The target is a STAS domain-containing protein from Acidobacteriota.

Target sequence: MPTNITQTINETDGHLILRVEGDMMLEDATLLEKLALEMRSHYGRTVTIDLADLDFMDSESAPILKRLEHEHGFTIEGMQIFLQSAIDSAERKRV

Starting antibody Fv, each chain numbered sequentially: VH: DVQLQESGPSLVKPSQTLSLTCSVTGDSITVTRVSWIRKFPGNRLEYMGYVLKDGSTYYNPSLKSRISITRDTSKNQYYLDLNSVTTEDTATYYCANTARDYWGQGTLVTVSA VL: DIVLTQSPATLSVTPGNSVSLSCRASQSVLSLLHWYQQKSHESPRLLIKAASTRMSGIPSRFSGSGSGTDFTLSINSVETEDFGMYFCQQGIIEPRTFGGGTKLEIK

Computed backbone of the complex, before any changes:
Amino acid sequence: MPTNITQTINETDGHLILRVEGDMMLEDATLLEKLALEMRSHYGRTVTIDLADLDFMDSESAPILKRLEHEHGFTIEGMQIFLQSAIDSAERKRV
Amino acid sequence: DVQLQESGPSLVKPSQTLSLTCSVTGDSITVTRVSWIRKFPGNRLEYMGYVLKDGSTYYNPSLKSRISITRDTSKNQYYLDLNSVTTEDTATYYCANTARDYWGQGTLVTVSA
Amino acid sequence: DIVLTQSPATLSVTPGNSVSLSCRASQSVLSLLHWYQQKSHESPRLLIKAASTRMSGIPSRFSGSGSGTDFTLSINSVETEDFGMYFCQQGIIEPRTFGGGTKLEIK
């Protein structure tokens, strides 16, 4: 699946958002971290990382997301939506 | 497996609104992201816009206020409206979930007087 | 917008020979450059994601390389089923854009 990491601007308040789509493996999470740090440095503002449209994430990516949130202070949104979508998909396969 | 299929008129007159429907079917009956992409004569591809699972939209600035992407989640249908068409809007229109590499078969829409 | 320039526009090849298709971006897209194939009367099909990751079911004769602005799709020992259009696509900066395509045809 294509992994897209797209910068967008929140229309209401102009905040910078990095949206991740598709499947995130370790190498994609590493690129996300580099991009988030570069954008914060370049624009002088922090960036929100949005995972609501992510389909899959490998277990090796989790530490990188933790580091982004807890060590680098990025806001990560949409994890709850991603997890619920994965649960719903598994439940449909049982039918 | 998930299937996408475009439907709508194959001929539209200039100045009218082009309206297409993308029907999503298959094992996974869930709200999904849908992109609209068109291929012009001469093989140029344009990413028109998309709607995400949460309902937020993005539109290519080249289409400005002419484009609208909406959906009816109870029917798993996604809609493209393109206003004020000209002959330059003649193209094959695809709906897709590009994150999963699922594409409709495409529908040719000709804009002609 | 990020412009993706593909070259050559048309590439004629005898089956069994190898080819390379070029995609150059007007600014860096890091490694987030994808390659699609489209045969006549078919929808696009993703071959390579993120510059070099071959999708499941894609033959090993396809490979991708590059980062930043210069990317290459290589096809070793082209088969008759490989003829068609090839597009690169970036998704890091909106609007998402495609290259103009390379037509791979029989010589």
């Amino acid at each position: 699946m294509p992994t897209n990491i797209t910068q967008t601007i929140n229309e209401t308040d102009g905040h910078l958002i990095l949206r991740v789509e598709g499947d995130m493996m370790l190498e994609d999470a590493t690129l996300l971290e580099k991009l988030a740090l570069e954008m914060r440095s370049h624009y002088g503002r922090t960036v929100t990382i949005d995972l609501a449209d992510l389909d899959f994430m490998d277990s090796e990516s989790a530490p990188i997301l933790k580091r982004l949130e807890h060590e680098h202070g990025f806001t990560i949104e949409g994890m709850q939506i991603f997890l619920q979508s994965a649960i719903d998909s598994a439940e449909r396969k049982r039918v | 497996d998930v299937q996408l299929q475009e439907s709508g008129p194959s001929l539209v007159k200039p100045s009218q609104t082009l309206s297409l429907t993308c029907s999503v079917t298959g094992d996974s009956i869930t709200v999904t992201r849908v992109s609209w992409i068109r291929k012009f004569p001469g093989n140029r591809l344009e990413y028109m816009g998309y709607v995400l699972k949460d309902g937020s939209t993005y539109y290519n600035p080249s289409l400005k206020s002419r484009i609208s992407i909406t959906r009816d989640t109870s029917k798993n249908q996604y809609y493209l409206d393109l206003n004020s068409v000209t002959t330059e809007d003649t193209a094959t229109y695809y709906c897709a979930n590009t994150a999963r590499d699922y594409w409709g078969q495409g529908t040719l829409v000709t804009v002609s007087a | 917008d990020i412009v993706l320039t593909q070259s050559p526009a048309t590439l004629s090849v005898t089956p069994g020979n190898s080819v390379s298709l070029s995609c150059r971006a007007s600014q860096s897209v890091l490694s987030l450059l994808h390659w699609y194939q489209q045969k006549s009367h078919e929808s696009p099909r993703l071959l390579i994601k993120a510059a070099s990751t071959r999708m499941s079911g894609i033959p090993s004769r396809f490979s991708g390389s590059g980062s930043g602005t210069d990317f290459t799709l290589s096809i070793n020992s082209v088969e008759t089923e490989d003829f068609g259009m090839y597009f690169c696509q970036q998704g890091i900066i909106e609007p998402r854009t495609f290259g103009g395509g390379t037509k791979l045809e029989i010589k």

All structures and outcomes here are computed predictions, not measurements.

The first round changes heavy-chain arginine 33 to tyrosine and lysine 53 to glycine, and predicted engagement of the target wanes. Neither design has a reliable pose, so contacts cannot explain the loss. The starting design remains the template, the best design so far.

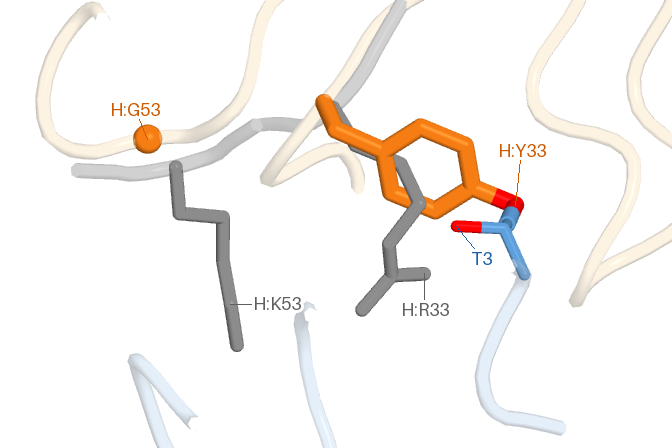
Heavy-chain Tyr33 and Gly53 near target Thr3, with the old binder superimposed on the new pose (old side chains gray, new orange, target blue). These views use one predicted model apiece and draw its polar contacts as dashes; the text counts only contacts that most of the models share.

Changing light-chain methionine 55 to phenylalanine and glutamate 94 to asparagine is a predicted setback for binding. These substitutions, in CDR-L2 and CDR-L3, leave the placement uncertain and are dropped.

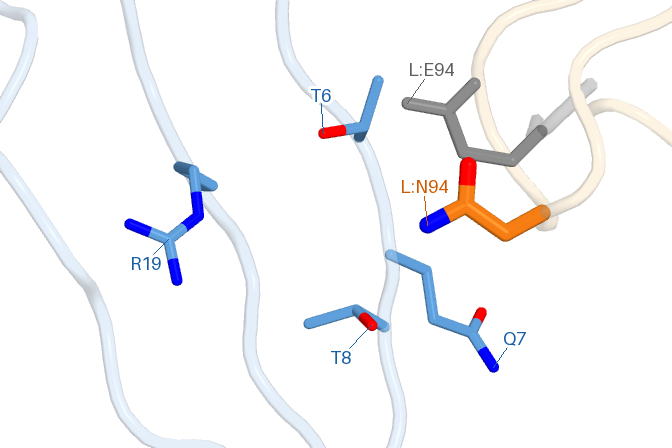
Light-chain glutamate 94 to asparagine, with target Thr6, Gln7, Thr8 and Arg19.

Following heavy-chain isoleucine 29 to tryptophan and light-chain isoleucine 93 to glutamine, the target is expected to be bound less well. Again there is no dependable pose to interpret, and the template stands.

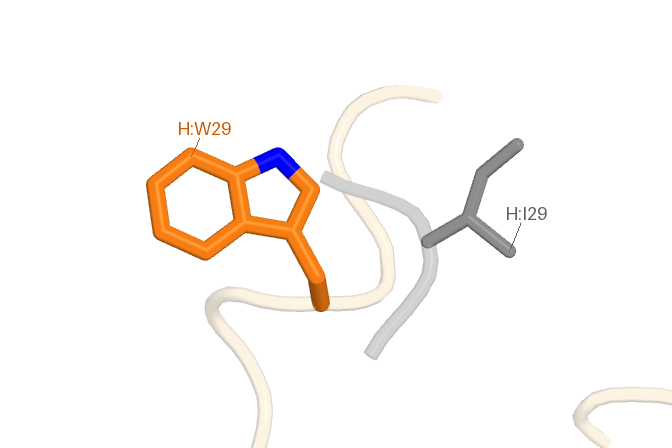
Heavy-chain isoleucine 29 to tryptophan, old binder superimposed on the new pose, with no target residue close enough to draw.

With heavy-chain leucine 52 to arginine and light-chain leucine 30 to phenylalanine, the model reckons the variant a far stronger binder. A credible pose emerges. Phe30, in CDR-L1, lies against the target's helical Leu35, Glu38, Met39, His42 and Tyr43, a largely nonpolar surface suited to a broad ring. Arg52, in CDR-H2, forms a salt bridge with target Asp53, although it also rests against the like-charged Arg19. Either substitution may contribute, and both enter the template.

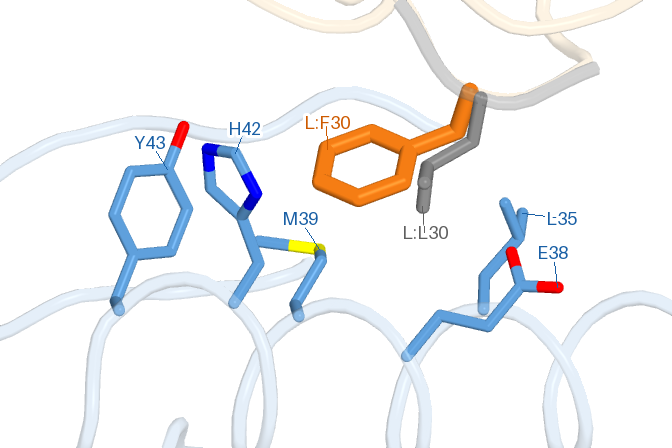
Light-chain leucine 30 to phenylalanine, old binder superimposed on the new pose, with target Leu35, Glu38, Met39, His42 and Tyr43.

The next round combines heavy-chain arginine 33 to tyrosine with light-chain isoleucine 93 to glutamine, and predicted engagement is essentially unchanged. Tyr33, in CDR-H1, still packs against target Glu21 but gives up the salt bridges to Glu21 and Asp53. Relief of repulsion from target Arg19 may offset that loss. Light-chain residue 93 only grazes the target in either form. The template is kept.

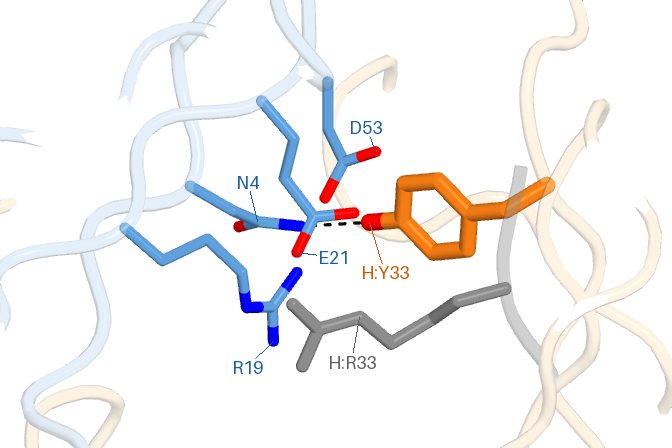
Heavy-chain arginine 33 to tyrosine, with target Asn4, Arg19, Glu21 and Asp53.

Introduced together, light-chain leucine 32 to isoleucine and isoleucine 93 to leucine are a predicted improvement. Residue 32 keeps its packing on target Leu35 and loses that on Ile5, while Leu93 merely brushes Gln7. Both substitutions alter branching while preserving size and hydrophobicity, and the contacts do not explain the gain. Both are carried forward.

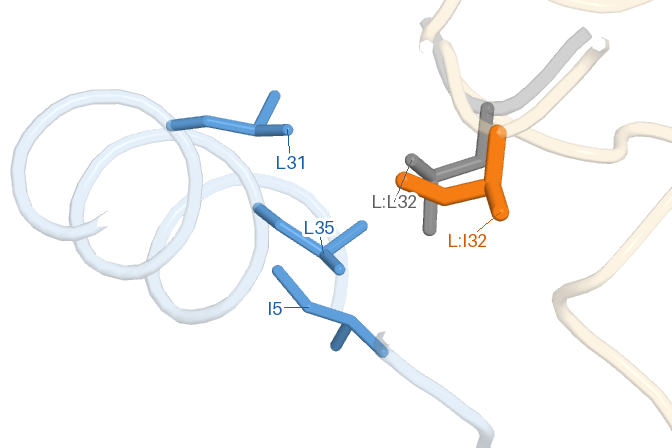
Light-chain leucine 32 to isoleucine, with target Ile5, Leu31 and Leu35.

After heavy-chain arginine 33 to tyrosine and alanine 99 to serine, the target is expected to be held less well than by the template. In this template Arg33 pairs with target Glu21 without crowding Arg19, so tyrosine may have less to offer, trading that salt bridge for a hydrogen bond to Asn4. Ser99, in CDR-H3, stays marginal, and heavy-chain Asp54 approaches the like-charged target Asp53. Neither substitution is kept.

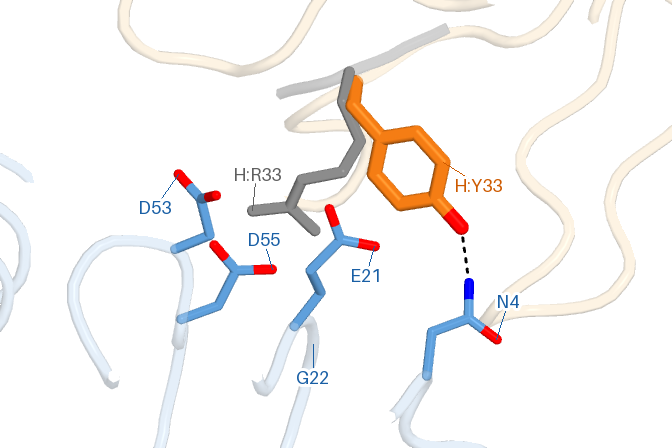
Heavy-chain arginine 33 to tyrosine, with target Asn4, Glu21, Gly22, Asp53 and Asp55.

Pairing heavy-chain arginine 33 to tyrosine with light-chain leucine 93 to lysine gives, by the model's reckoning, a weaker binder. Tyr33 hydrogen-bonds to target Asn4 and Glu21 but cannot complement the acid's charge. Lys93 scarcely reaches Gln7, and light-chain Arg96 now lies near target Arg19. Poorer charge matching is a plausible cause, and the template stands.

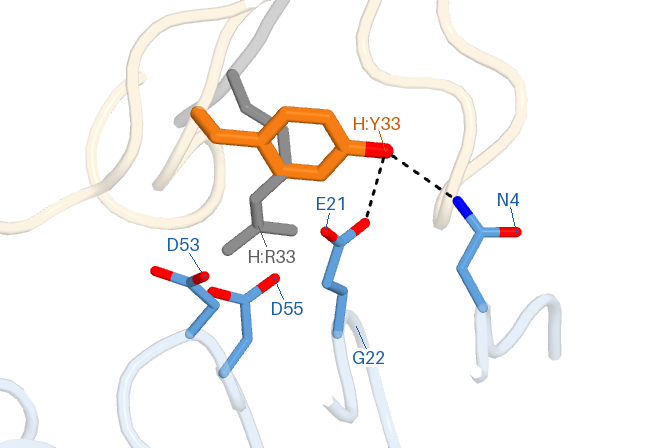
Heavy-chain arginine 33 to tyrosine, with target Asn4, Glu21, Gly22, Asp53 and Asp55.

With light-chain alanine 50 to methionine and arginine 96 to serine, computed engagement wanes. The longer Met50, in CDR-L2, gains packing on target Ile5 and Leu31, but Ser96, in CDR-L3, loses the arginine's salt bridge to Glu21. The lost ion pair may outweigh the added packing. Both are discarded.

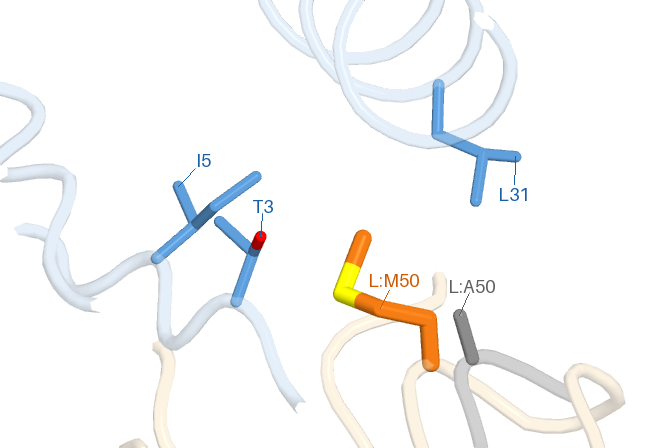
Light-chain alanine 50 to methionine, with target Thr3, Ile5 and Leu31.

Heavy-chain isoleucine 29 to methionine with light-chain isoleucine 92 to tyrosine is a predicted setback. Met29 loses a faint contact with target Arg92. Tyr92, in CDR-L3, preserves the backbone hydrogen bond to Gln7 on the target's strand, adds hydrogen bonds to Gln7 and Tyr43, and reaches Met39, but loses packing on Thr6 and Leu35. The ring may fit less well despite its new bonds, and the template is unchanged.

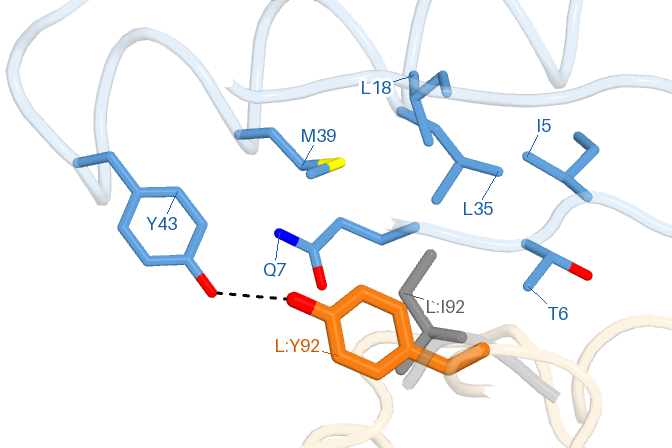
Light-chain isoleucine 92 to tyrosine, with target Ile5, Thr6, Gln7, Leu18, Leu35, Met39 and Tyr43.

Following heavy-chain threonine 98 to glycine and light-chain serine 31 to isoleucine, the target is expected to be bound more weakly. Glycine removes the CDR-H3 threonine's hydrogen bond to target Asn4 and may loosen the loop. Ile31 packs on target Leu31, which serine hardly reached, but apparently does not compensate. The pair is set aside.

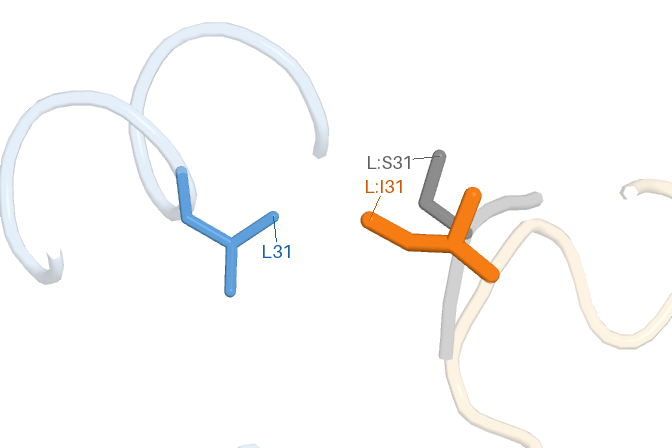
Light-chain serine 31 to isoleucine, with target Leu31.

The model rates heavy-chain arginine 52 to serine with light-chain glutamate 94 to tyrosine a weaker binder than the template. Short Ser52 escapes repulsion from target Arg19 but forfeits packing on both Arg19 and Asp53, while Tyr94 rests on Thr6 as glutamate did. Heavy-chain Thr32 also loses its hydrogen bond to target Asp55. The arginine's reach may be worth its awkward charge, and the template is retained.

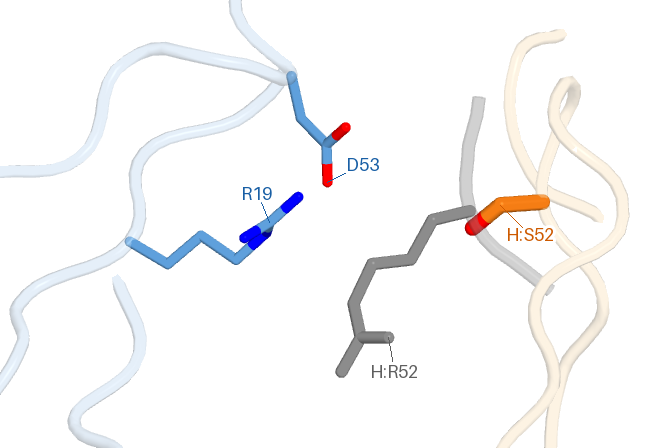
Heavy-chain arginine 52 to serine, with target Arg19 and Asp53.

With heavy-chain threonine 32 to isoleucine and light-chain isoleucine 92 to leucine, predicted engagement intensifies. Locally, contacts are lost: Ile32 cannot hydrogen-bond to target Asp55, and Leu92 leaves Leu35, though it keeps its packing on Thr6 and Gln7 and the backbone bond. Elsewhere, heavy-chain Arg33 trades target Glu21 for Asp55, heavy-chain Lys53 gains a hydrogen bond to Ser85, and heavy-chain Ala99 and light-chain Thr53 settle against Thr3 and Met1, respectively. This rearrangement may account for the gain. Both substitutions join the template.

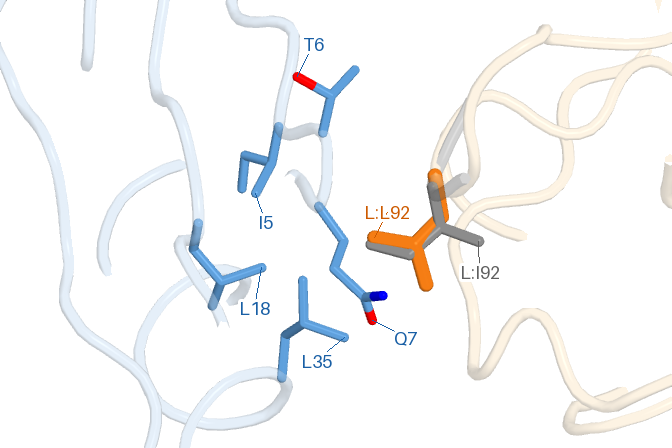
Light-chain isoleucine 92 to leucine, with target Ile5, Thr6, Gln7, Leu18 and Leu35.

Heavy-chain arginine 33 to alanine with light-chain glutamate 94 to aspartate is a large setback for predicted binding. Alanine loses both the salt bridge to target Asp55 and the hydrogen bond to the Asp53 backbone, and heavy-chain Lys53 also sheds hydrogen bonds to this acidic loop. Light-chain residue 94 is peripheral before and after, so the arginine's removal is the likelier cause. Neither is kept.

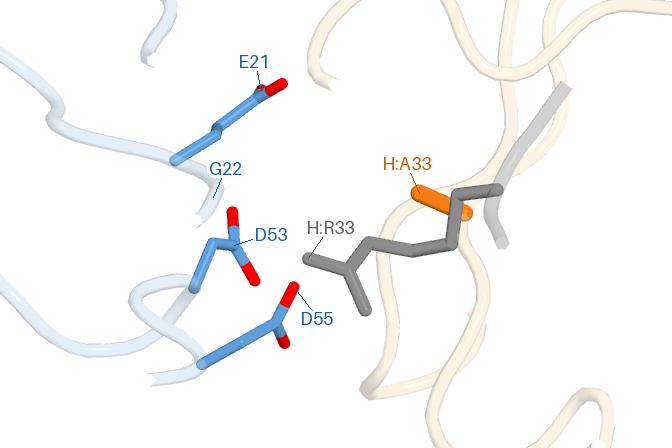
Heavy-chain arginine 33 to alanine, with target Glu21, Gly22, Asp53 and Asp55.

After heavy-chain serine 28 to proline and arginine 33 to serine, the target is expected to be bound less well. Residue 28 makes no lasting contact in either form, though proline could reshape CDR-H1. Ser33 hydrogen-bonds to target Glu21 but abandons Asp53 and Asp55, again suggesting that this loop favors a long, positive partner. The template stands.

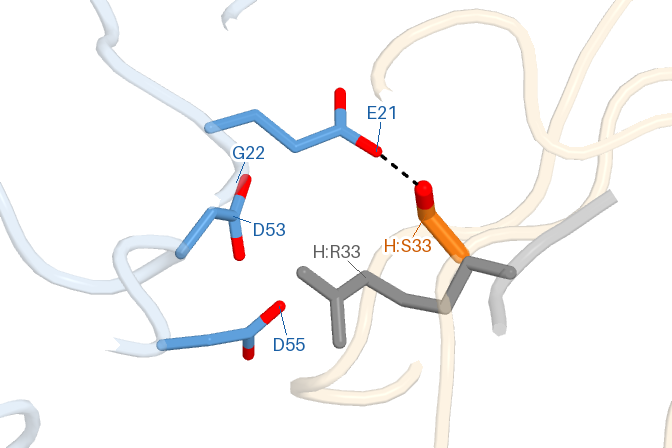
Heavy-chain arginine 33 to serine, with target Glu21, Gly22, Asp53 and Asp55.

By the model's reckoning, heavy-chain lysine 53 to tryptophan with light-chain phenylalanine 30 to serine makes a far weaker binder. Trp53 packs on target Ala52, Asp53 and Ile81, but lacks lysine's salt bridge to Asp55 and its hydrogen bonds to Ser85 and the backbones of Ala52 and Leu54. Ser30 exchanges the ring's broad helical contact for a hydrogen bond to target Glu38. Either loss could be costly, and both substitutions are rejected.

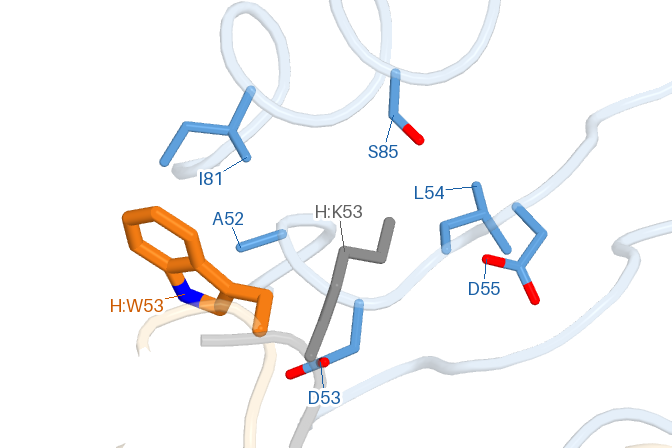
Heavy-chain lysine 53 to tryptophan, with target Ala52, Asp53, Leu54, Asp55, Ile81 and Ser85.

With heavy-chain threonine 98 to isoleucine and light-chain phenylalanine 30 to isoleucine, computed engagement falls sharply. Ile98 lacks the hydroxyl that bonded to target Asn4. Ile30 still covers target Leu35, Glu38 and Met39 but misses His42 and Tyr43, suggesting that hydrophobicity alone cannot replace the ring. The two effects cannot be separated, and the template is kept.

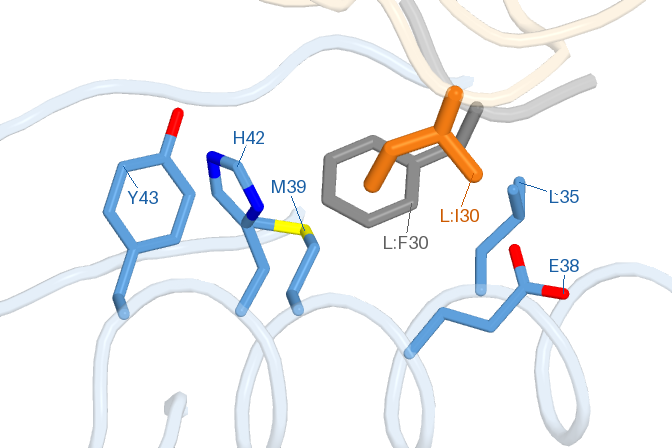
Light-chain phenylalanine 30 to isoleucine, with target Leu35, Glu38, Met39, His42 and Tyr43.

The best design overall carries heavy-chain Ile32 and Arg52 and light-chain Phe30, Ile32, Leu92 and Leu93. It has a confidently modelled interface and is predicted to bind far better than the start.

Its sequence is: VH: DVQLQESGPSLVKPSQTLSLTCSVTGDSITVIRVSWIRKFPGNRLEYMGYVRKDGSTYYNPSLKSRISITRDTSKNQYYLDLNSVTTEDTATYYCANTARDYWGQGTLVTVSA VL: DIVLTQSPATLSVTPGNSVSLSCRASQSVFSILHWYQQKSHESPRLLIKAASTRMSGIPSRFSGSGSGTDFTLSINSVETEDFGMYFCQQGLLEPRTFGGGTKLEIK

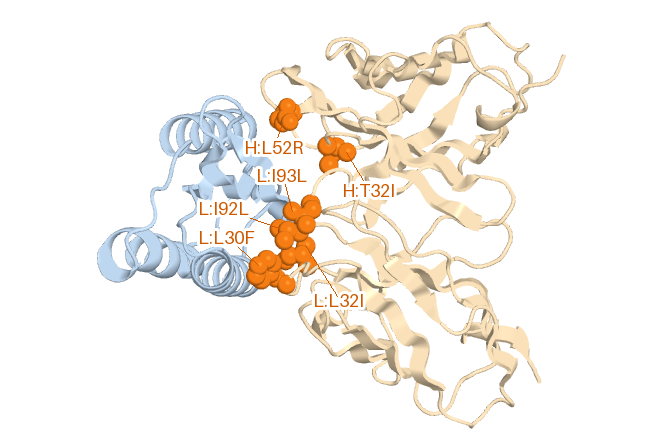
The final complex, with the target pale blue, the binder pale orange and side chains that differ from the start as orange spheres.

For this target, the predictions favor an aromatic ring at light-chain 30, spanning the helical surface from Leu35 to Tyr43, with aliphatic light-chain Ile32 against target Leu31 and Leu35. Along the target's N-terminal strand, they favor leucine at light-chain 92, bonded backbone to backbone with Gln7, and a hydroxyl at heavy-chain 98 for Asn4. The acidic surface around target Asp23, Asp53 and Asp55 suits long, positive side chains, supplied by heavy-chain Arg33, Lys53 and Arg100. Arginine also appears preferable to serine at heavy-chain 52 and light-chain 96, despite nearby target Arg19.

Since substitutions came in pairs, these preferences are inferences. The predictions argue against shrinking the light-chain ring, removing the heavy-chain hydroxyl or neutralizing the charges that face the acidic loop, even when the replacement offers a new contact.